Student: Here is the target, a DUF5615 domain-containing protein from Nitrosopumilales: MSDIEFLIDENILGLDRFLDGYEIKYRKIGDPDCPKRGSKDPEVAKFAQKNKLVVLTNDDKLTKQCDLLDVEYLFMDLRDFAKKVNEYSKSH

And here is the starting nanobody: EVQLVESGGGLVQTGDSLRLSCAASGSTFSFHLMAWFRQAPGKQRELVARVGQRGTTVYADFAKVRFTISRDTAKQTVYLQMSSLRPEDTAVYYCAVRVLLRDYWGQGTQVTVSS

A model of the two together, with the target as the first chain:
């Protein structure tokens, strides 16, 4: 089994505490030796490419950069959550 | 396990069109990348086009005008629409996919373009 390591994007940094429960290997934007908070999407994607990291993100623009650089990612689609909010709003 | 089934190759004439298909199965995760490569006799394998999980495409320079890659995520199938085929397009075309940081390759389908 390969030892997959993830990179947590700035917008979802709170994910780290939930990943700790599963013994998942990851780094985060803002960690030492990682891009700083506020780094541009191309810089983040290039860092992940160089370090063979799988990006965790909810940012559409970052996924486009990752695709251009052949960087694997898992996308948290906020549109799916928005549909749930709309359903809840219309059910009152 | 990941399995790839390629189809659509064959013998055609210069100027013809051809559509390659590759159906991927055996992963519970969506394929990060689906791609077409080709290898002509005596040459190294080269990327033709790739398409990401969310639809971003990348083409080799020779393919940008005449070839179109697409994928159907529900069927986990990638297509290569080839137009205005030329003899130099003669090659074995390989489907490739990536998931969980591993690459998987099809057996290849022969495309032969006669003068």
């Amino acid at each position: 089994m390969s030892d997959i390591e993830f990179l947590i994007d700035e917008n979802i940094l709170g994910l780290d505490r939930f990943l700790d429960g599963y013994e998942i290997k990851y780094r985060k934007i803002g960690d030492p030796d990682c891009p700083k908070r506020g780094s541009k999407d191309p810089e983040v994607a290039k860092f992940a490419q160089k370090n063979k990291l799988v990006v965790l993100t909810n940012d559409d623009k970052l996924t486009k950069q990752c695709d251009l650089l052949d960087v694997e990612y898992l996308f948290m689609d906020l549109r799916d959550f928005a549909k749930k909010v709309n359903e809840y709003s219309k059910s009152h | 396990e990941v399995q790839l089934v390629e189809s659509g190759g064959g013998l055609v004439q210069t100027g013809d069109s051809l559509r390659l298909s590759c159906a991927a199965s055996g992963s519970t995760f969506s394929f990060h990348l689906m791609a077409w490569f080709r290898q002509a006799p005596g040459k190294q394998r080269e990327l033709v086009a790739r398409v990401g999980q969310r639809g971003t495409t990348v083409y080799a320079d020779f393919a940008k005008v005449r070839f179109t890659i697409s994928r159907d995520t529900a069927k986990q199938t990638v297509y290569l629409q080839m137009s205005s085929l030329r003899p130099e397009d003669t090659a074995v075309y390989y489907c490739a996919v990536r998931v969980l940081l591993r690459d998987y390759w099809g057996q290849g389908t022969q495309v032969t373009v006669s003068s």

Where do they meet?

Tutor: The nanobody's CDR loops cover a target helix carrying T63, D67 and L68, a loop with D70 and E72, and a strand with Y73. Numbering is sequential along each chain, with no antibody scheme. All structures here are computed, so every effect on binding is a prediction.

Student: The first mutant has F29->Y and H32->S in the binder's CDR1. What happens?

Tutor: F29 has no stable contact, while H32 hydrogen-bonds to the target's V71 backbone and rests against E72 and Y73. The modelled interaction stays about level, so the start remains the running best. Y29 finds no steady partner. S32 bonds to E72 and binder Q53 to the Y73 backbone, but binder L100 and L101 lose their backbone bonds to E72, perhaps cancelling the gains.

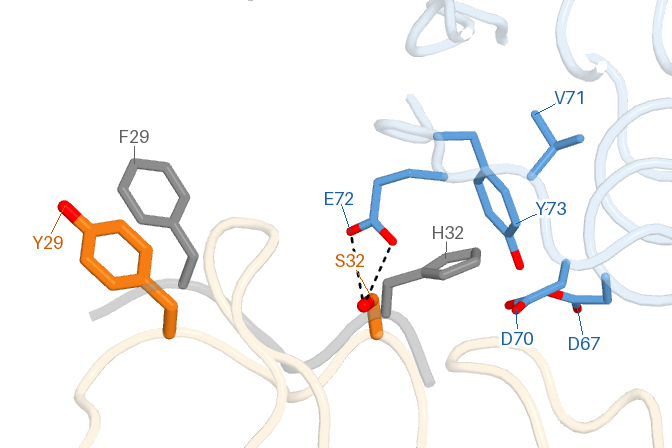
H32->S and F29->Y near target D70, V71, E72 and Y73, with old side chains gray, new ones orange and target residues blue. Dashes in these pictures mark polar contacts in a single prediction; the text counts only contacts that most of the models share.

Student: And H32->S alone?

Tutor: This removes the same histidine from target V71, E72 and Y73. Again the modelled interaction hardly moves, and the change is dropped. S32 lies against E72, and binder Q53 gains its bond to the Y73 backbone. The ring seems dispensable.

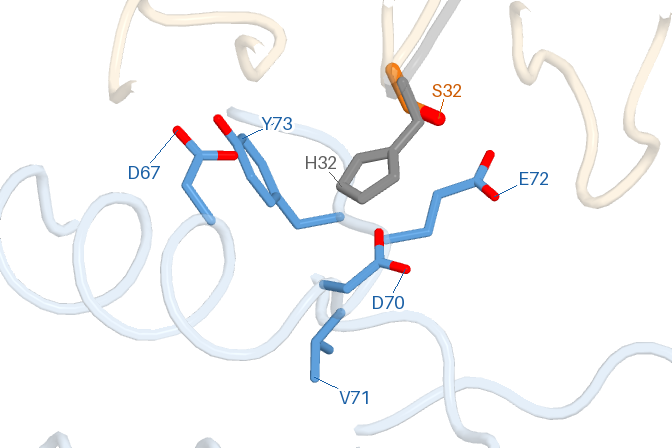
H32->S beside target V71, E72 and Y73.

Student: What about R54->V in CDR2?

Tutor: Binder R54 forms a salt bridge with target D60, hydrogen-bonds to T63 and lies along Y73 and F75, though close to the like charge of R79. With valine the modelled interaction gets weaker, so arginine stays. No reliable pose emerges; plausibly, valine gives up those polar contacts and offers no replacement.

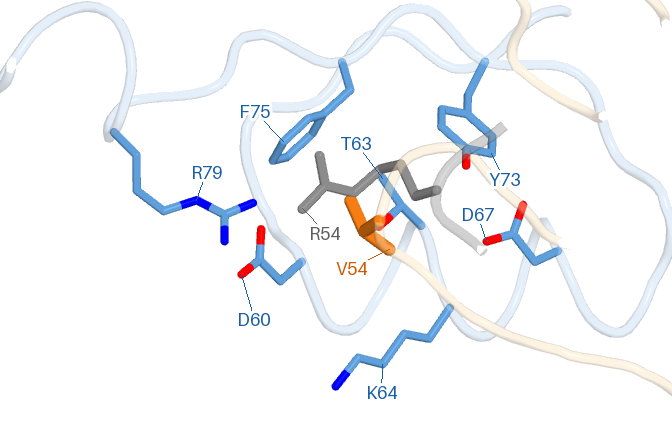
R54->V among target D60, T63, Y73, F75 and R79.

Student: Suppose R50->K, R54->Y and V58->F come together.

Tutor: Besides R54's contacts around target D60, this disturbs binder R50, which bonds to the D67 and L68 backbone and touches D70, and binder V58, which sits against L68. The modelled interaction gets much weaker, and the mutant is rejected. Without a trustworthy pose, the loss cannot be assigned to any one change.

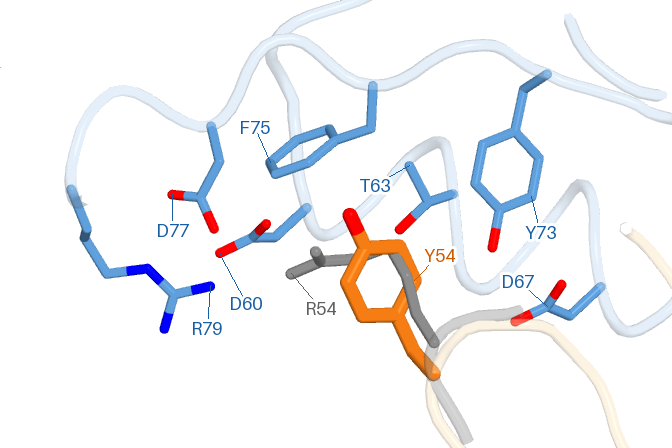
R54->Y with target D60, T63, Y73 and F75.

Student: How do T56->I and L100->V fare?

Tutor: Binder T56 hydrogen-bonds to target D67 and touches L68; L100, in CDR3, bonds to E72 through its backbone. The modelled interaction is essentially unchanged, so neither is kept. I56 trades the hydroxyl's bond for added contact with K64, while the binder's Q53 and R54 backbones pick up D67. V100 retains the E72 bond, which needs no particular side chain.

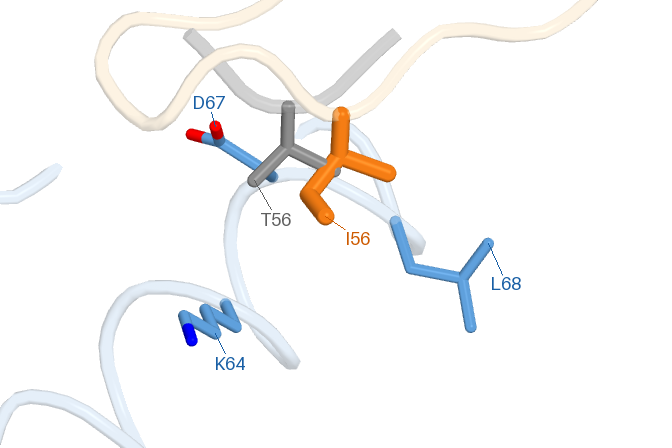
T56->I against target K64, D67 and L68.

Student: And R54->K with V99->L?

Tutor: R54 bridges to target D60 and bonds to T63, whereas binder V99 only grazes E72. The modelled interaction holds steady, and the start is still the running best. K54 loses T63 but keeps the salt bridge and both aromatic neighbours, so lysine can apparently do most of arginine's job. L99 remains peripheral.

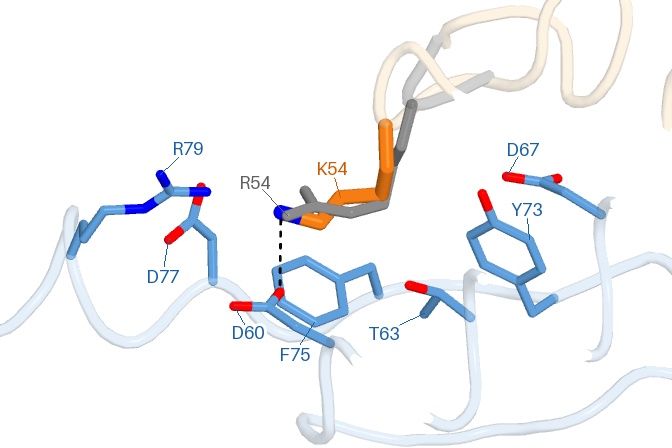
R54->K near target D60, T63, Y73 and F75.

Student: What does L101->V do?

Tutor: Binder L101 nestles against the target's I4, V54 and E72, with a backbone bond to E72. Shortening it leaves the modelled interaction about the same, and leucine stays. Valine keeps I4 and the backbone bond, which seem to suffice in this design.

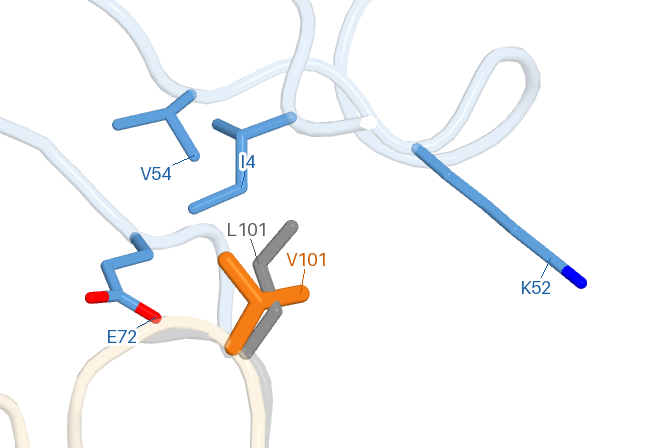
L101->V beside target I4, K52, V54 and E72.

Student: Next, H32->M, L33->Y and L101->K?

Tutor: H32 contacts target V71 through Y73, binder L33 brushes D70, and L101 covers the target's I4 and V54. The modelled interaction weakens, so all three are discarded. The pose is uncertain. A charge in that hydrophobic patch could be costly, but the other changes may contribute.

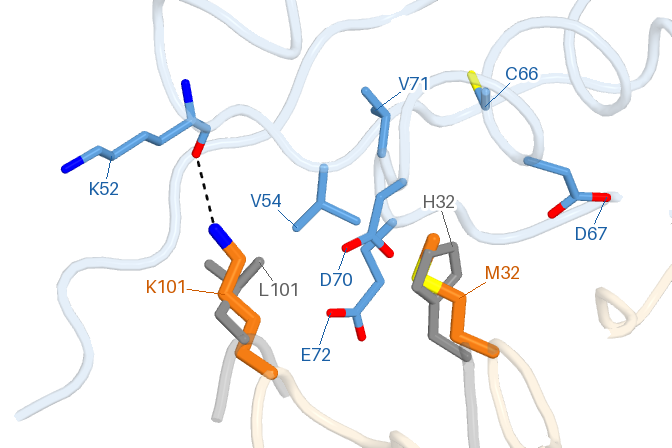
H32->M and L101->K with target K52, V54, V71 and E72.

Student: What about three serines, H32->S, L33->S and R54->S?

Tutor: They replace the histidine by target E72 and Y73, the leucine skimming D70, and the arginine reaching D60. The modelled interaction gets much stronger, and this becomes the running best.

S32 touches E72 and S33 hydrogen-bonds to D70. S54 bonds to D67 through both side chain and backbone, and to Y73 through its backbone. Binder R50 gains a salt bridge with D70, R98 a bond to the D70 backbone, and Q53 one to the Y73 backbone, although T56 loses its D67 bond. Small polar residues may let the loops settle closer. H32->S alone was neutral, but the credit cannot be divided further.

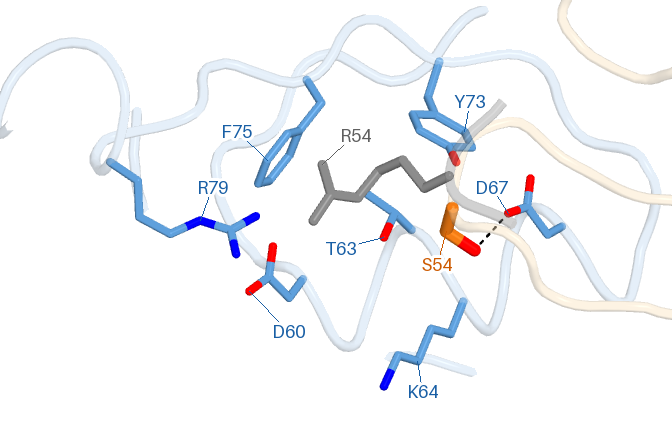
R54->S among target D60, T63, D67 and Y73.

Student: On that design, what do T56->V and L100->K do?

Tutor: T56 now simply rests on target D67 and L68, while L100 touches I4 and has its backbone bond to E72. The modelled interaction strengthens, and both changes join the running best. V56 adds contact with K64, and K100 keeps leucine's contacts. Valine may suit a spot where the hydroxyl had lost its partner, and lysine may suit the acidic surroundings, but neither is tested alone.

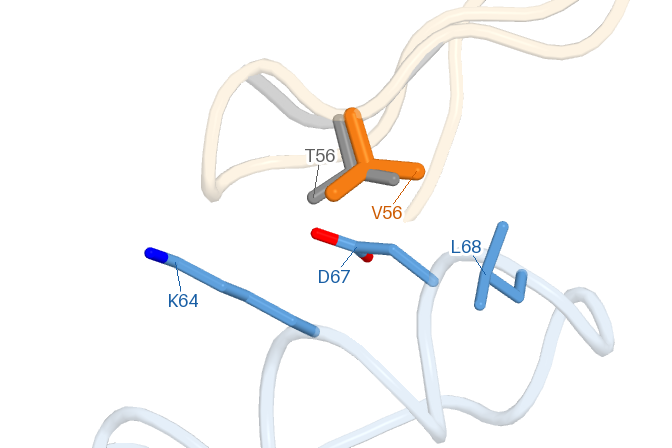
T56->V against target K64, D67 and L68.

Student: And V58->P with L101->V?

Tutor: Binder V58 leans on target L68, and L101 on the target's I4, V54 and E72. Here the modelled interaction gets weaker, so neither is adopted. P58 leaves L68 and scarcely reaches D67, V101 loses the target's V54, and binder Q53 loses its Y73 backbone bond. Since L101->V was tolerated earlier, proline is the likelier cause, though the background now differs.

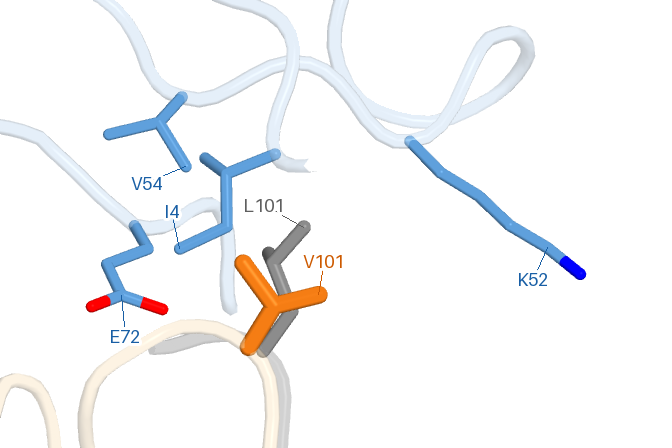
L101->V near target I4, V54 and E72.

Student: What happens with R50->K, G52->E and S54->L?

Tutor: R50 holds the target's D67 and L68 backbone and bridges to D70, binder G52 just skims D67, and S54 bonds to D67 and Y73. The result is a far weaker modelled interaction, and the running best stands. No dependable pose forms. Glutamate would bring negative charge near D67, and leucine lacks serine's hydroxyl; either, or the loss of arginine, might matter.

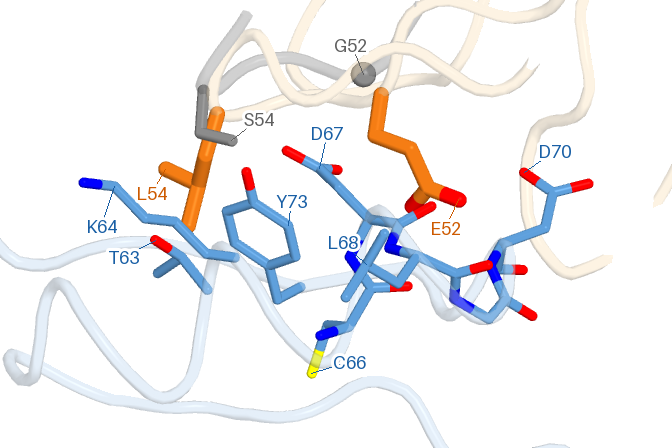
S54->L and G52->E, overlaid on the earlier design's pose, with target T63, D67, L68 and Y73.

Student: And G52->F with S54->N?

Tutor: These again replace the glycine near target D67 and the serine bonded to D67 and Y73. The modelled interaction weakens sharply, so the pair is dropped. With no credible pose, crowding is only an inference: both side chains grow where the loop runs close to the target.

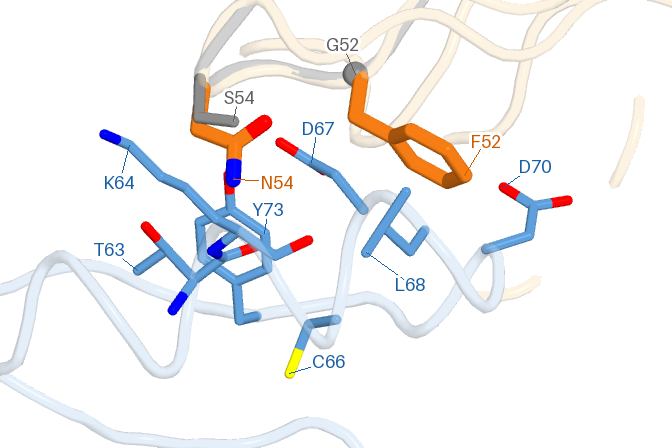
S54->N and G52->F, overlaid on the earlier design's pose, with target T63, K64, D67 and Y73.

Student: How about S54->R, V56->I and K100->L?

Tutor: S54 bonds to target D67 and Y73, V56 covers K64, D67 and L68, and K100 meets I4 and E72. This mutant's modelled interaction is much weaker, and it is set aside. R54 regains D60 and T63 but sits near R79 again. I56 and L100 keep their predecessors' contacts, and the backbones of binder 54 through 56 bond to D67. However, binder Q53 loses its Y73 backbone bond and V58 leaves L68. Arginine may shift the loop unfavorably, though it is not isolated here.

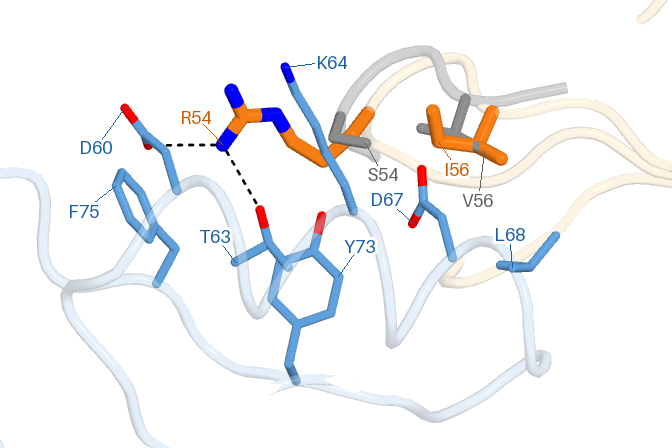
S54->R and V56->I with target D60, T63, D67, L68 and Y73.

Student: What does S33->R do alone?

Tutor: Binder S33 hydrogen-bonds to target D70. The modelled interaction neither gains nor loses appreciably, so serine stays. R33 makes a salt bridge with D70, which may add little because binder R50 and R98 already pair with that charge.

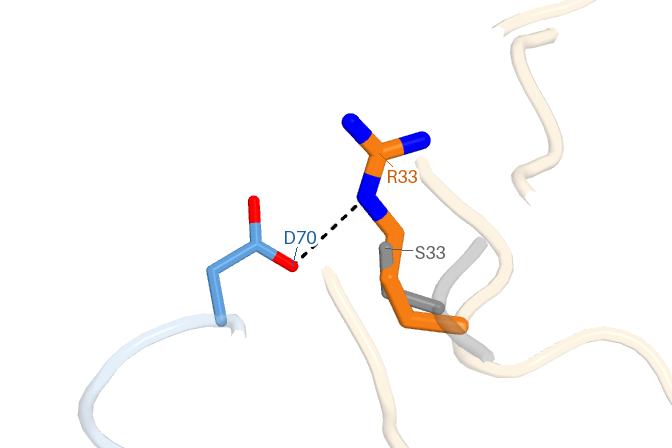
S33->R beside target D70.

Student: And S54->D?

Tutor: The serine bonds to target D67 by side chain and backbone, and to Y73 by its backbone. With aspartate the modelled interaction gets far weaker, and the change is rejected. No convincing pose remains, probably because a hydrogen-bond donor gives way to a negative charge facing D67.

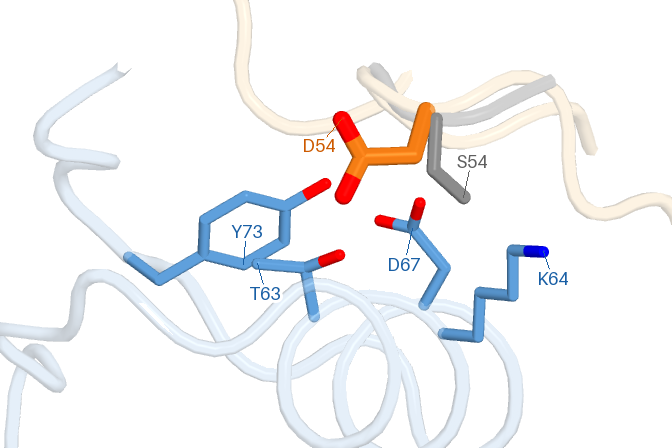
S54->D, overlaid on the earlier design's pose, with target T63, K64, D67 and Y73.

Student: What about Q53->L?

Tutor: Binder Q53 lies against target Y73 and bonds to that residue's backbone, while its own backbone bonds to D67. The modelled interaction gets stronger, making this the running best. L53 stays against Y73 and now bonds to it through its own backbone. Binder F29 reaches L74, and S32 moves from E72 to Y73, bonding to its backbone. The S33 bond to D70 and the S54 bond to Y73 disappear. Leucine probably suits the aromatic ring while letting CDR1 settle along the strand.

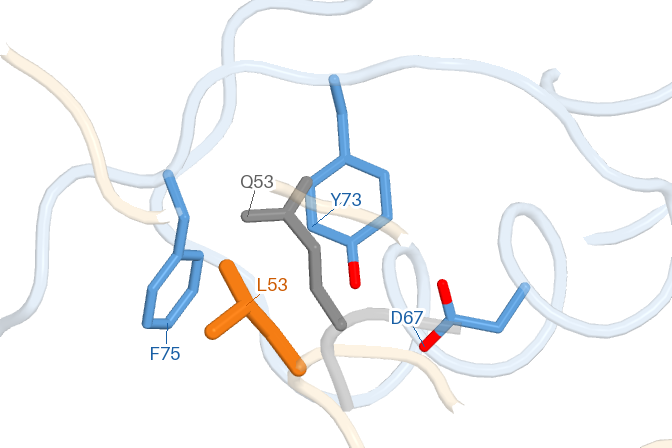
Q53->L near target D67, Y73 and F75.

Student: Which design is best overall?

Tutor: That one, with H32->S, L33->S, Q53->L, R54->S, T56->V and L100->K. Its modelled interaction is much stronger than the start's, and its interface is confidently predicted.

Its sequence is: EVQLVESGGGLVQTGDSLRLSCAASGSTFSFSSMAWFRQAPGKQRELVARVGLSGVTVYADFAKVRFTISRDTAKQTVYLQMSSLRPEDTAVYYCAVRVKLRDYWGQGTQVTVSS

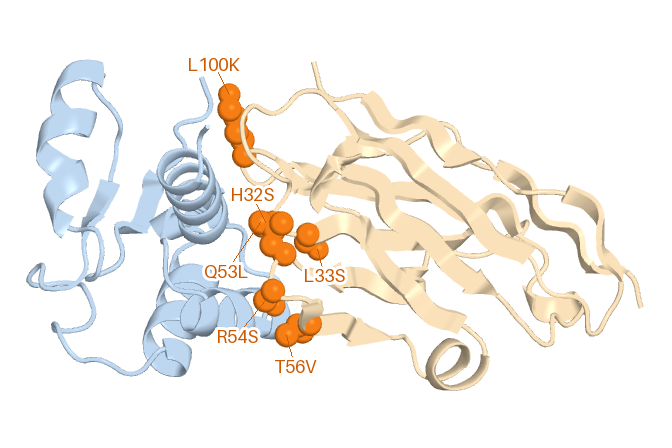
The final complex, with the target pale blue, the binder pale orange and side chains that differ from the start as orange spheres.

Student: So what does this target want from a binder?

Tutor: The predictions favor close-fitting loops with hydrogen bonds and positive charge for its acidic residues. Binder R50 and R98 pair with target D70, serine at 54 bonds to D67, and the backbones of K100 and L101 hold E72. Nonpolar side chains cover the rest: binder L53 on target Y73, F29 on L74, V56 on K64 and L68, and L101 on the target's I4 and V54. Serine at binder 32 fits beside Y73, while 33 accepts serine or arginine.

The predictions argue most directly against aspartate or valine at binder 54. With less certainty, since these came in combinations, they also disfavor bulk at 52, larger replacements for S54, lysine at 50 or 101, and proline at 58.